The starting design is an antibody Fv directed at a bacterial ribosome-associated protein of the HPF/RaiA family. Its heavy chain sits against target loops and an adjoining helix, while its light chain reaches across the strands.

Target: MKVQINTDNHVQHDESLTRHVESAVASALDRFGDQVTRVEVHVRDKNGGKTGGNDKHCMMEARLEGLPPMTASEDADSVASAVSGAARKLQRVLDHALGRLTH

Starting design: VH: QVQLVQSGAEVKKPGASVKVSCKASGYTFSKSAIHWVRQAPGQGLEWMGWISLLLGLTNYAQKVQGRVTMTADTSTSTAYMDLRSLRSDDTAVYYCARTYEDNGMDVWGQGTTVTVSS VL: DIVMTQTPLSLSVTPGQPASISCKSSQSLSHEYGKGYLYWYLQKPGQPPQLLIYENSNRASGVPDRFSGSGSGTDFTLKISRVEAEDVGIYYCMQVGQLPFTFGQGTKVEIK

The predicted pose of the binder on its target:
């Protein structure tokens, strides 16, 4: 599975972010093997908003051939938590969608 | 060279069934999906459904749900579409098309004409 | 089902002139980050369809650069910068944002 990482101007796209995203995606989605061909990850900082917390946003999109793309997102206080949360939500979306289509 | 070759034309009466085959070559069939798309005379394309060998799933368009079965034989790299209880408005050219690694139907069979006449 | 509406349904073009085909979906086909859910196919006379554009704007292998796709959300466009005789046929958009996958009704392009 190919992982693509996109960030806004306020999130540093460094090696540490890349490793964490790849680890979180692998941990959450490895059970699907090569059924998931691509995961696109979008991370942004919602700074400029008035909320005191949950200012990091992660959205993930999984691509499986023959199915519509599947998405999940998470807001959190840190990039790491937003990424991990989005990955876990995406796992549940995929489990549900594949379970509903197996018959 | 990636190729899909379909079975020949069929003429059927209303109420009969038809089974169209689609033989794949030149790629890893088990990592793909086969879509079935039909085209009535002078009309546009209509997606009927698919069978995904990679996902182990089938999905059918609601218009043909209950009348269609899509299967595959990995040992012969052949997909099949069985359409039952045929009606005159099932007269169409039936295409198989693959998707491989994405949702683009990048290789199509030559088409199979099915004529249903009363 | 998502309804895909193409305009025009027929287009007659002088060779070497541009052509533009619109495809509009009944529901949004993209999220905030604009990922491609829209595909274009060309069916030349007497042939099966062939993939032309994938994921809104990417040309399939072997497709000339005079073809370009654009758009997001509900509004998508296929442009041919200079129509050639080999471009004659019926162009279809198709969405993969929701099952069932659905095609537009087709746009016939012909040479004046």
């Amino acid at each position: 599975m190919k992982v693509q990482i996109n960030t806004d101007n306020h999130v540093q796209h460094d090696e540490s972010l890349t490793r964490h995203v790849e680890s979180a995606v692998a941990s959450a989605l490895d059970r699907f093997g090569d059924q998931v061909t691509r995961v696109e990850v979008h991370v942004r900082d919602k700074n400029g908003g008035k909320t005191g917390g949950n200012d990091k946003h992660c959205m993930m999109e999984a691509r499986l051939e023959g199915l519509p793309p599947m998405t999940a997102s998470e807001d959190a206080d840190s990039v790491a938590s937003a990424v991990s949360g989005a990955a876990r939500k995406l796992q549940r979306v995929l489990d549900h969608a594949l379970g509903r289509l197996t018959h | 060279q990636v190729q899909l070759v379909q079975s020949g034309a069929e003429v059927k009466k209303p109420g009969a069934s038809v089974k169209v085959s689609c033989k794949a070559s030149g790629y890893t069939f088990s990592k793909s999906a086969i879509h079935w798309v039909r085209q009535a005379p002078g009309q546009g394309l209509e997606w009927m459904g698919w069978i995904s060998l990679l996902l182990g799933l089938t999905n059918y368009a609601q218009k043909v749900q209950g009348r269609v079965t899509m299967t595959a034989d990995t040992s012969t790299s052949t997909a099949y579409m069985d359409l039952r209880s045929l009606r005159s408005d099932d007269t169409a050219v039936y295409y198989c098309a693959r998707t491989y690694e994405d949702n683009g139907m990048d290789v199509w069979g030559q088409g199979t004409t099915v004529t249903v006449s009363s | 089902d998502i309804v895909m509406t193409q305009t025009p349904l027929s287009l007659s073009v002088t060779p070497g002139q541009p052509a533009s085909i619109s495809c509009k979906s009944s529901q949004s086909l993209s999220h905030e980050y604009g990922k491609g859910y829209l595909y274009w196919y060309l069916q030349k006379p007497g042939q099966p369809p062939q993939l032309l554009i994938y994921e809104n704007s990417n040309r399939a292998s072997g497709v000339p650069d005079r073809f370009s796709g654009s758009g997001s959300g509900t509004d998508f466009t296929l442009k041919i910068s200079r129509v050639e005789a080999e471009d004659v046929g019926i162009y279809y958009c198709m969405q993969v944002g929701q099952l069932p996958f659905t095609f537009g009704q087709g746009t016939k392009v012909e040479i004046k």

All structures here, and every gain, loss or tie, are computed rather than measured. Numbering is sequential along each chain; binder residues carry H: (heavy) or L: (light), and target residues have no prefix.

H:W50, H:L55, L:L99 and L:F101 gather around the target loop spanning G66 to P68. Salt bridges flank them, linking H:K31 to D34, L:E32 to R44, and L:E55 to R38 and R63. Each candidate is built on the best design so far, the baseline.

With T to E at position H:58, the candidate is predicted to perform on par with the baseline, which stays. Neither side chain makes steady contact with the target from this CDR-H2 site.

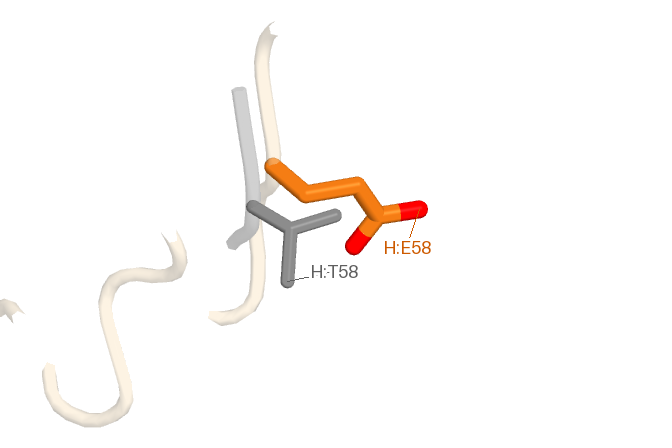
T to E at position H:58, with the old side chain gray, the new one orange, and no target residue (otherwise blue) near enough to draw. These views use one predicted model apiece and draw its polar contacts as dashes; only those that persist from model to model count as bonds in the text.

Under L to F at position H:57 and Y to G at position H:100, interaction is expected to be strongly disfavoured. H:L57 rests against helix residues L101 and T102, while H:Y100 only grazes E65. The candidate has no reliable pose; crowding by the ring or a looser CDR-H3 could be responsible.

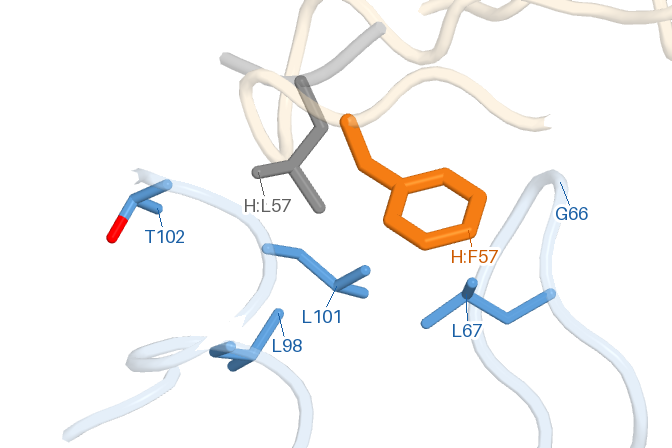
L to F at position H:57, with target G66, L67, L98, L101 and T102.

The binder carrying only L to V at position H:57 falls far below the baseline in predicted binding. It cannot be placed with confidence, but valine is probably too short to reach L101 and T102 as leucine does.

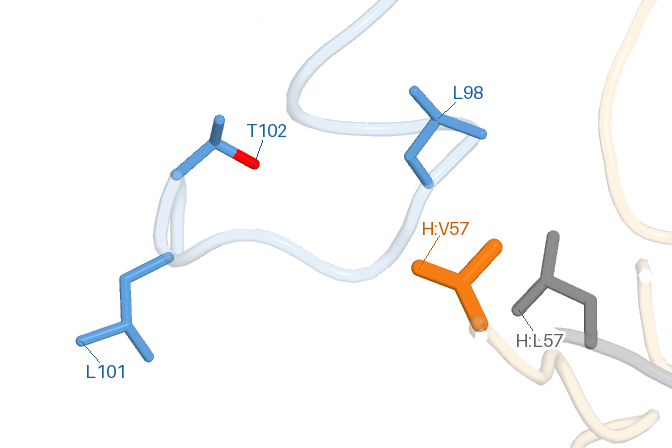
L to V at position H:57, with target L98, L101 and T102.

According to the prediction, the candidate with E to D at position H:101 and Y to T at position L:39 binds worse than the baseline. H:E101 makes backbone hydrogen bonds to T37 and E65, whereas L:Y39 has no steady contact. The new pose is uncertain, and these contacts do not explain the loss.

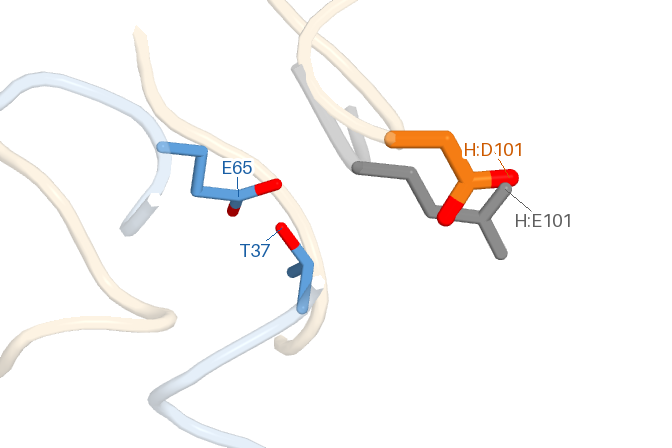
E to D at position H:101, overlaid on the earlier pose, with target T37 and E65.

With L to V at position H:54 and G to L at position L:97, modelled performance is far worse than the baseline's. H:L54 lies against D34 and Q35, and L:G97 brushes P68. No dependable pose emerges to distinguish lost packing in CDR-H2 from excess bulk in CDR-L3.

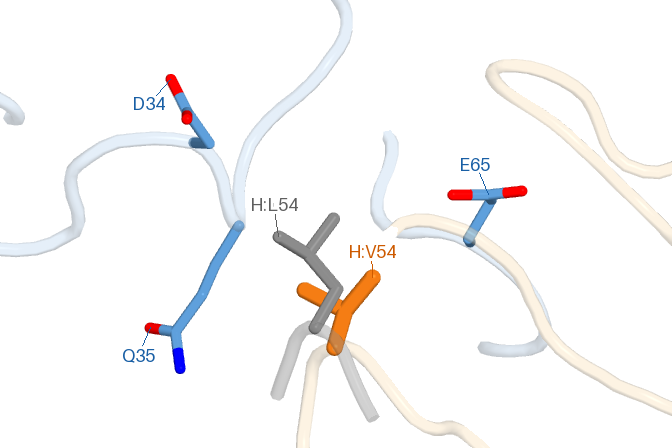
L to V at position H:54, with target D34, Q35 and E65.

Under L to N at position H:54 and T to S at position H:99, interaction is predicted to be disfavoured. Asparagine may sacrifice leucine's packing on D34 and Q35, and serine removes a methyl group near E65, but the new contacts are unresolved.

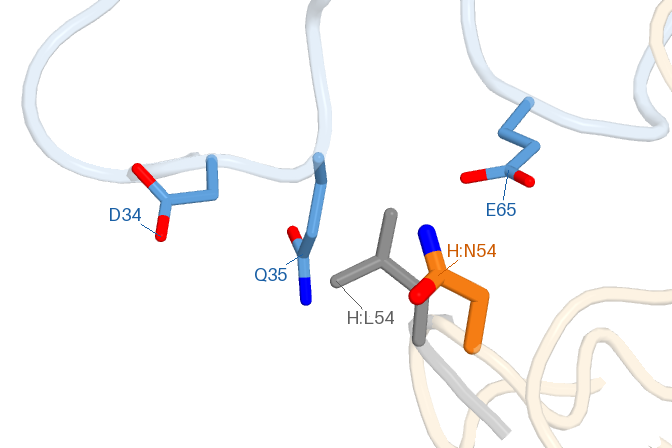
L to N at position H:54, with target D34, Q35 and E65.

Carrying L to V at position H:55 and F to W at position L:101, the binder greatly underperforms the baseline in computed binding. Both original residues press on target L67. Shrinking one and enlarging the other plausibly spoils that fit, although there is no trustworthy pose to confirm it.

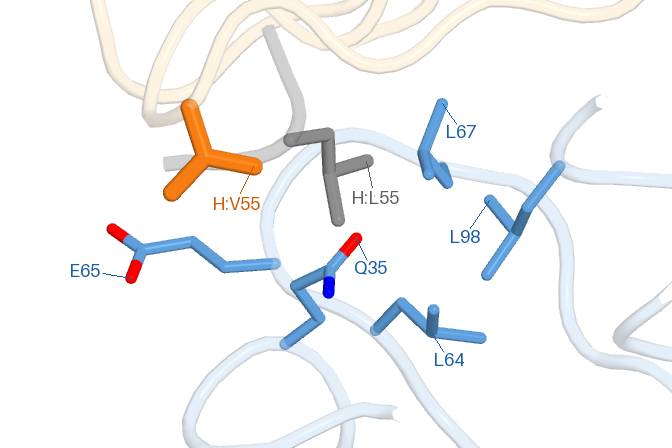
L to V at position H:55, with target Q35, L64, E65, L67 and L98.

The prediction for T to F at position H:58 with E to K at position H:101 is much weaker binding than the baseline's. Of the original residues, only H:E101 steadily engages the target, through its backbone. Reversing its charge near the target's arginines may be costly, though the candidate's placement is unclear.

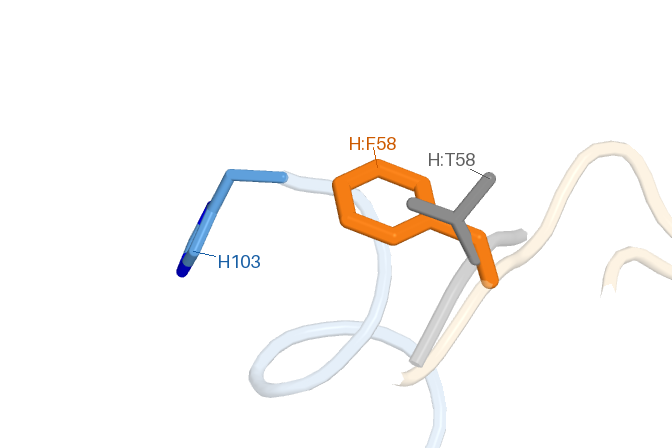
T to F at position H:58, overlaid on the earlier pose, with target H103.

With H to N at position L:31 and Y to F at position L:33, the candidate is expected to perform far worse than the baseline. Both original CDR-L1 residues lean on M59, with L:H31 hydrogen bonding to E61 and L:Y33 to R44. Losing the tyrosine hydroxyl may matter, but that substitution is not isolated and the pose is unreliable.

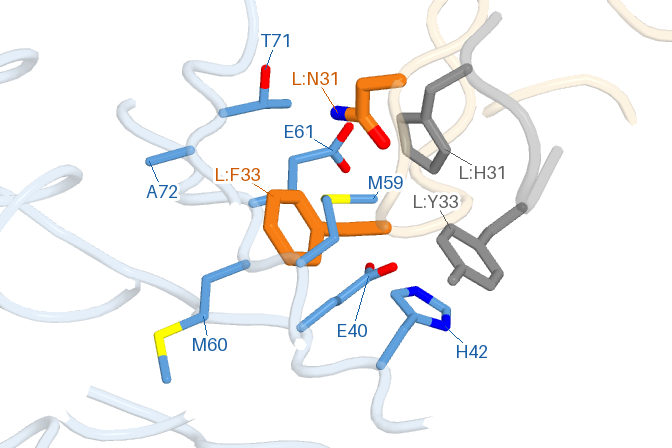
H to N at position L:31 and Y to F at position L:33, overlaid on the earlier pose, with target residues including H42, M59 and E61.

Under E to S at position L:55, modelled interaction is strongly disfavoured. The CDR-L2 glutamate pairs with both R38 and R63, salt bridges that a short, neutral serine cannot make. No convincing pose remains, suggesting that this charge anchors the interface.

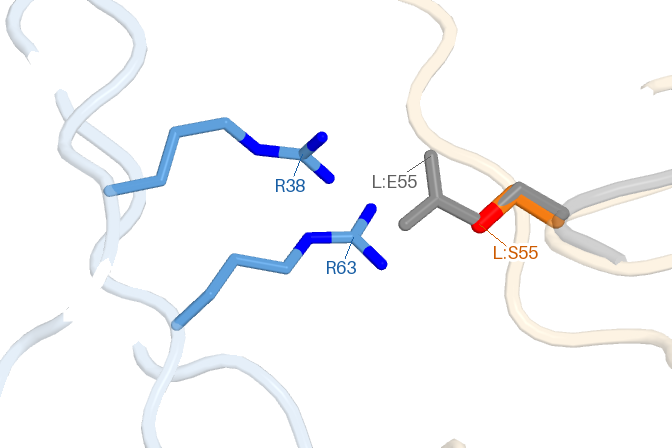
E to S at position L:55, overlaid on the earlier pose, with target R38 and R63.

The binder carrying V to I at position L:96 and G to V at position L:97 outperforms the baseline in predicted binding, and replaces it. In CDR-L3, L:I96 packs against P69, which valine only skimmed, while position L:97 still just brushes P68. Elsewhere, H:A33, H:S52 and H:T99 gain contacts with E65, while the H:K31 salt bridge and backbone bonds to Q35 and T37 disappear. A closer fit around the central loop may outweigh those losses.

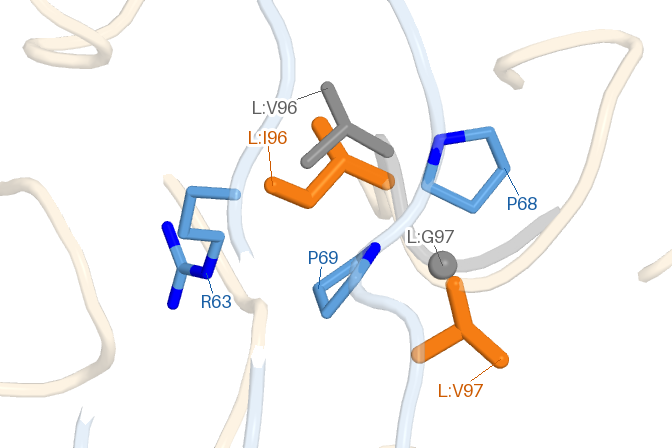
V to I at position L:96 and G to V at position L:97, with target R63, P68 and P69.

According to the prediction, L to R at position H:54 with D to A at position H:102 improves binding over the baseline, so both are kept. Where leucine offered packing, H:R54 forms a salt bridge with D34 and hydrogen bonds to the D34 backbone and T37, chemistry that suits this acidic patch. H:A102 gives up a salt bridge with R38 but adds packing on T37 and a backbone bond to E65. Either substitution could drive the gain.

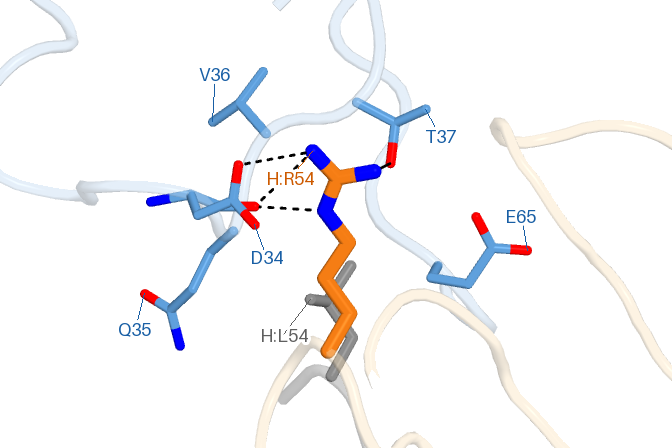
L to R at position H:54, with target D34, Q35, V36, T37 and E65.

With T to E at position H:99 and H to N at position L:31, the candidate is predicted to perform better and becomes the baseline. H:E99 trades threonine's hydrogen bond to E65 for packing there and a bond to the G66 backbone. H:R54 gains a salt bridge with E65, and H:L55 reaches L98. L:N31 loses histidine's bond to E61, so that bond appears dispensable here, and the heavy chain is the likelier source of the gain.

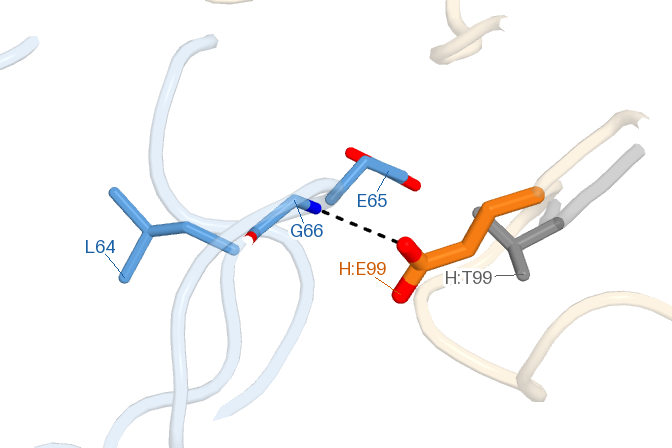
T to E at position H:99, with target L64, E65 and G66.

Under Q to N at position L:98, interaction is expected to be essentially unaffected, and the baseline stands. Both amides scarcely reach P68, and a new salt bridge from H:E101 to K2 brings no evident benefit.

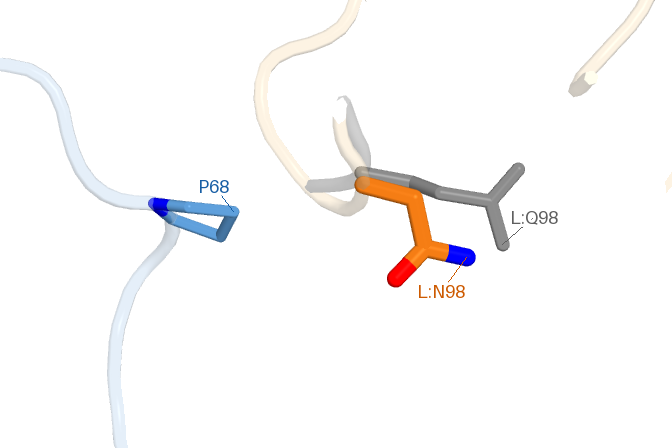
Q to N at position L:98, with target P68.

Carrying N to R at position H:103 and S to T at position L:57, the binder roughly matches the baseline in computed binding; neither substitution is kept. Arginine replaces a hydrogen bond to R38 with a like charge beside it, while position L:57 remains without steady contact. New packing of L:F101 on G66 might compensate, but other packing is lost, leaving the tie largely unexplained.

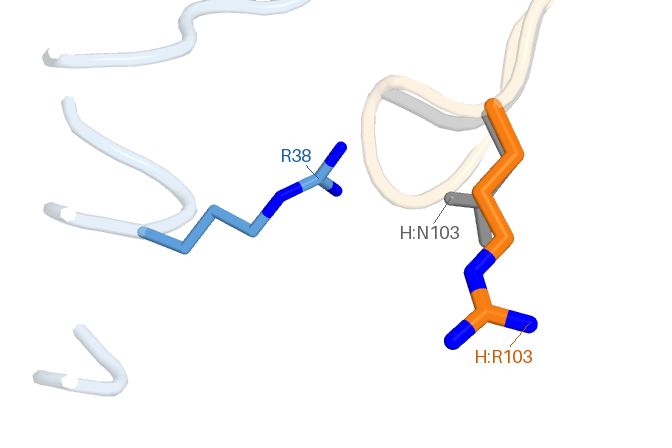
N to R at position H:103, with target R38.

For S to N at position H:52, the prediction is better binding than the baseline's, and the substitution is kept. Both side chains hydrogen bond to the E65 backbone, so the benefit may be indirect. H:A102 now meets L64, L:Y39 bonds to R63 and L:F101 rests on G66, although H:A33, H:R54 and H:L55 each lose some packing.

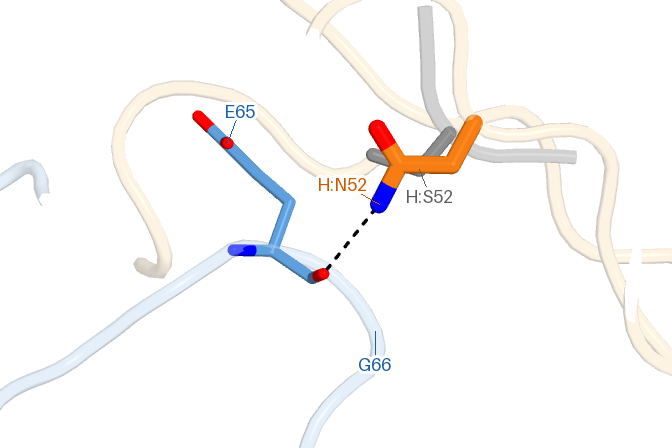
S to N at position H:52, with target E65 and G66.

This candidate is the best overall, with a confidently modelled interface and far better predicted binding than the start. It carries H:N52, H:R54, H:E99, H:A102, L:N31, L:I96 and L:V97.

Final design: VH: QVQLVQSGAEVKKPGASVKVSCKASGYTFSKSAIHWVRQAPGQGLEWMGWINLRLGLTNYAQKVQGRVTMTADTSTSTAYMDLRSLRSDDTAVYYCAREYEANGMDVWGQGTTVTVSS VL: DIVMTQTPLSLSVTPGQPASISCKSSQSLSNEYGKGYLYWYLQKPGQPPQLLIYENSNRASGVPDRFSGSGSGTDFTLKISRVEAEDVGIYYCMQIVQLPFTFGQGTKVEIK

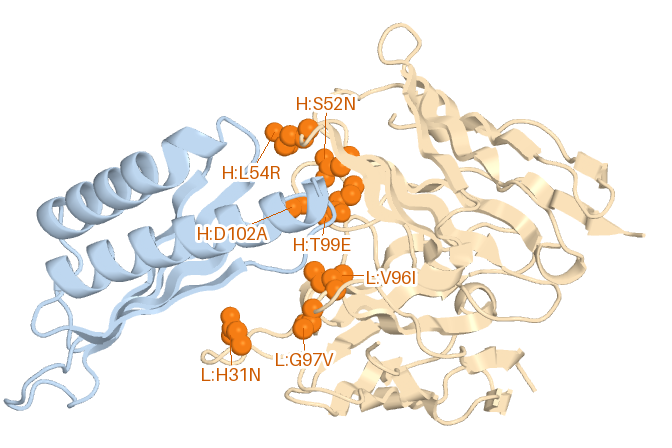
The final complex, with the target pale blue, the binder pale orange and side chains that differ from the start as orange spheres.

Against this target, the predictions favour a close hydrophobic fit around the G66 to P69 loop and neighbouring helix, supplied by aromatic H:W50 and L:F101 and leucines at H:55, H:57 and L:99. Around it they favour complementary charges: arginine at H:54 facing D34 and E65, glutamate at L:55 facing R38 and R63, and L:E32 alongside the L:Y33 hydroxyl at R44. Polar side chains at H:52 and H:99 bond to the loop's backbone, and somewhat larger branched residues suit L:96 and L:97. Among the retained substitutions, only asparagine at H:52 is supported in isolation.

The clearest things to avoid are shortening H:L57 and removing the L:E55 charge. Paired substitutions also caution against valine at H:54 or H:55, tryptophan at L:101, phenylalanine at L:33 and replacing H:E101, while the peripheral changes tried at H:58, L:57 and L:98 offer no predicted gain.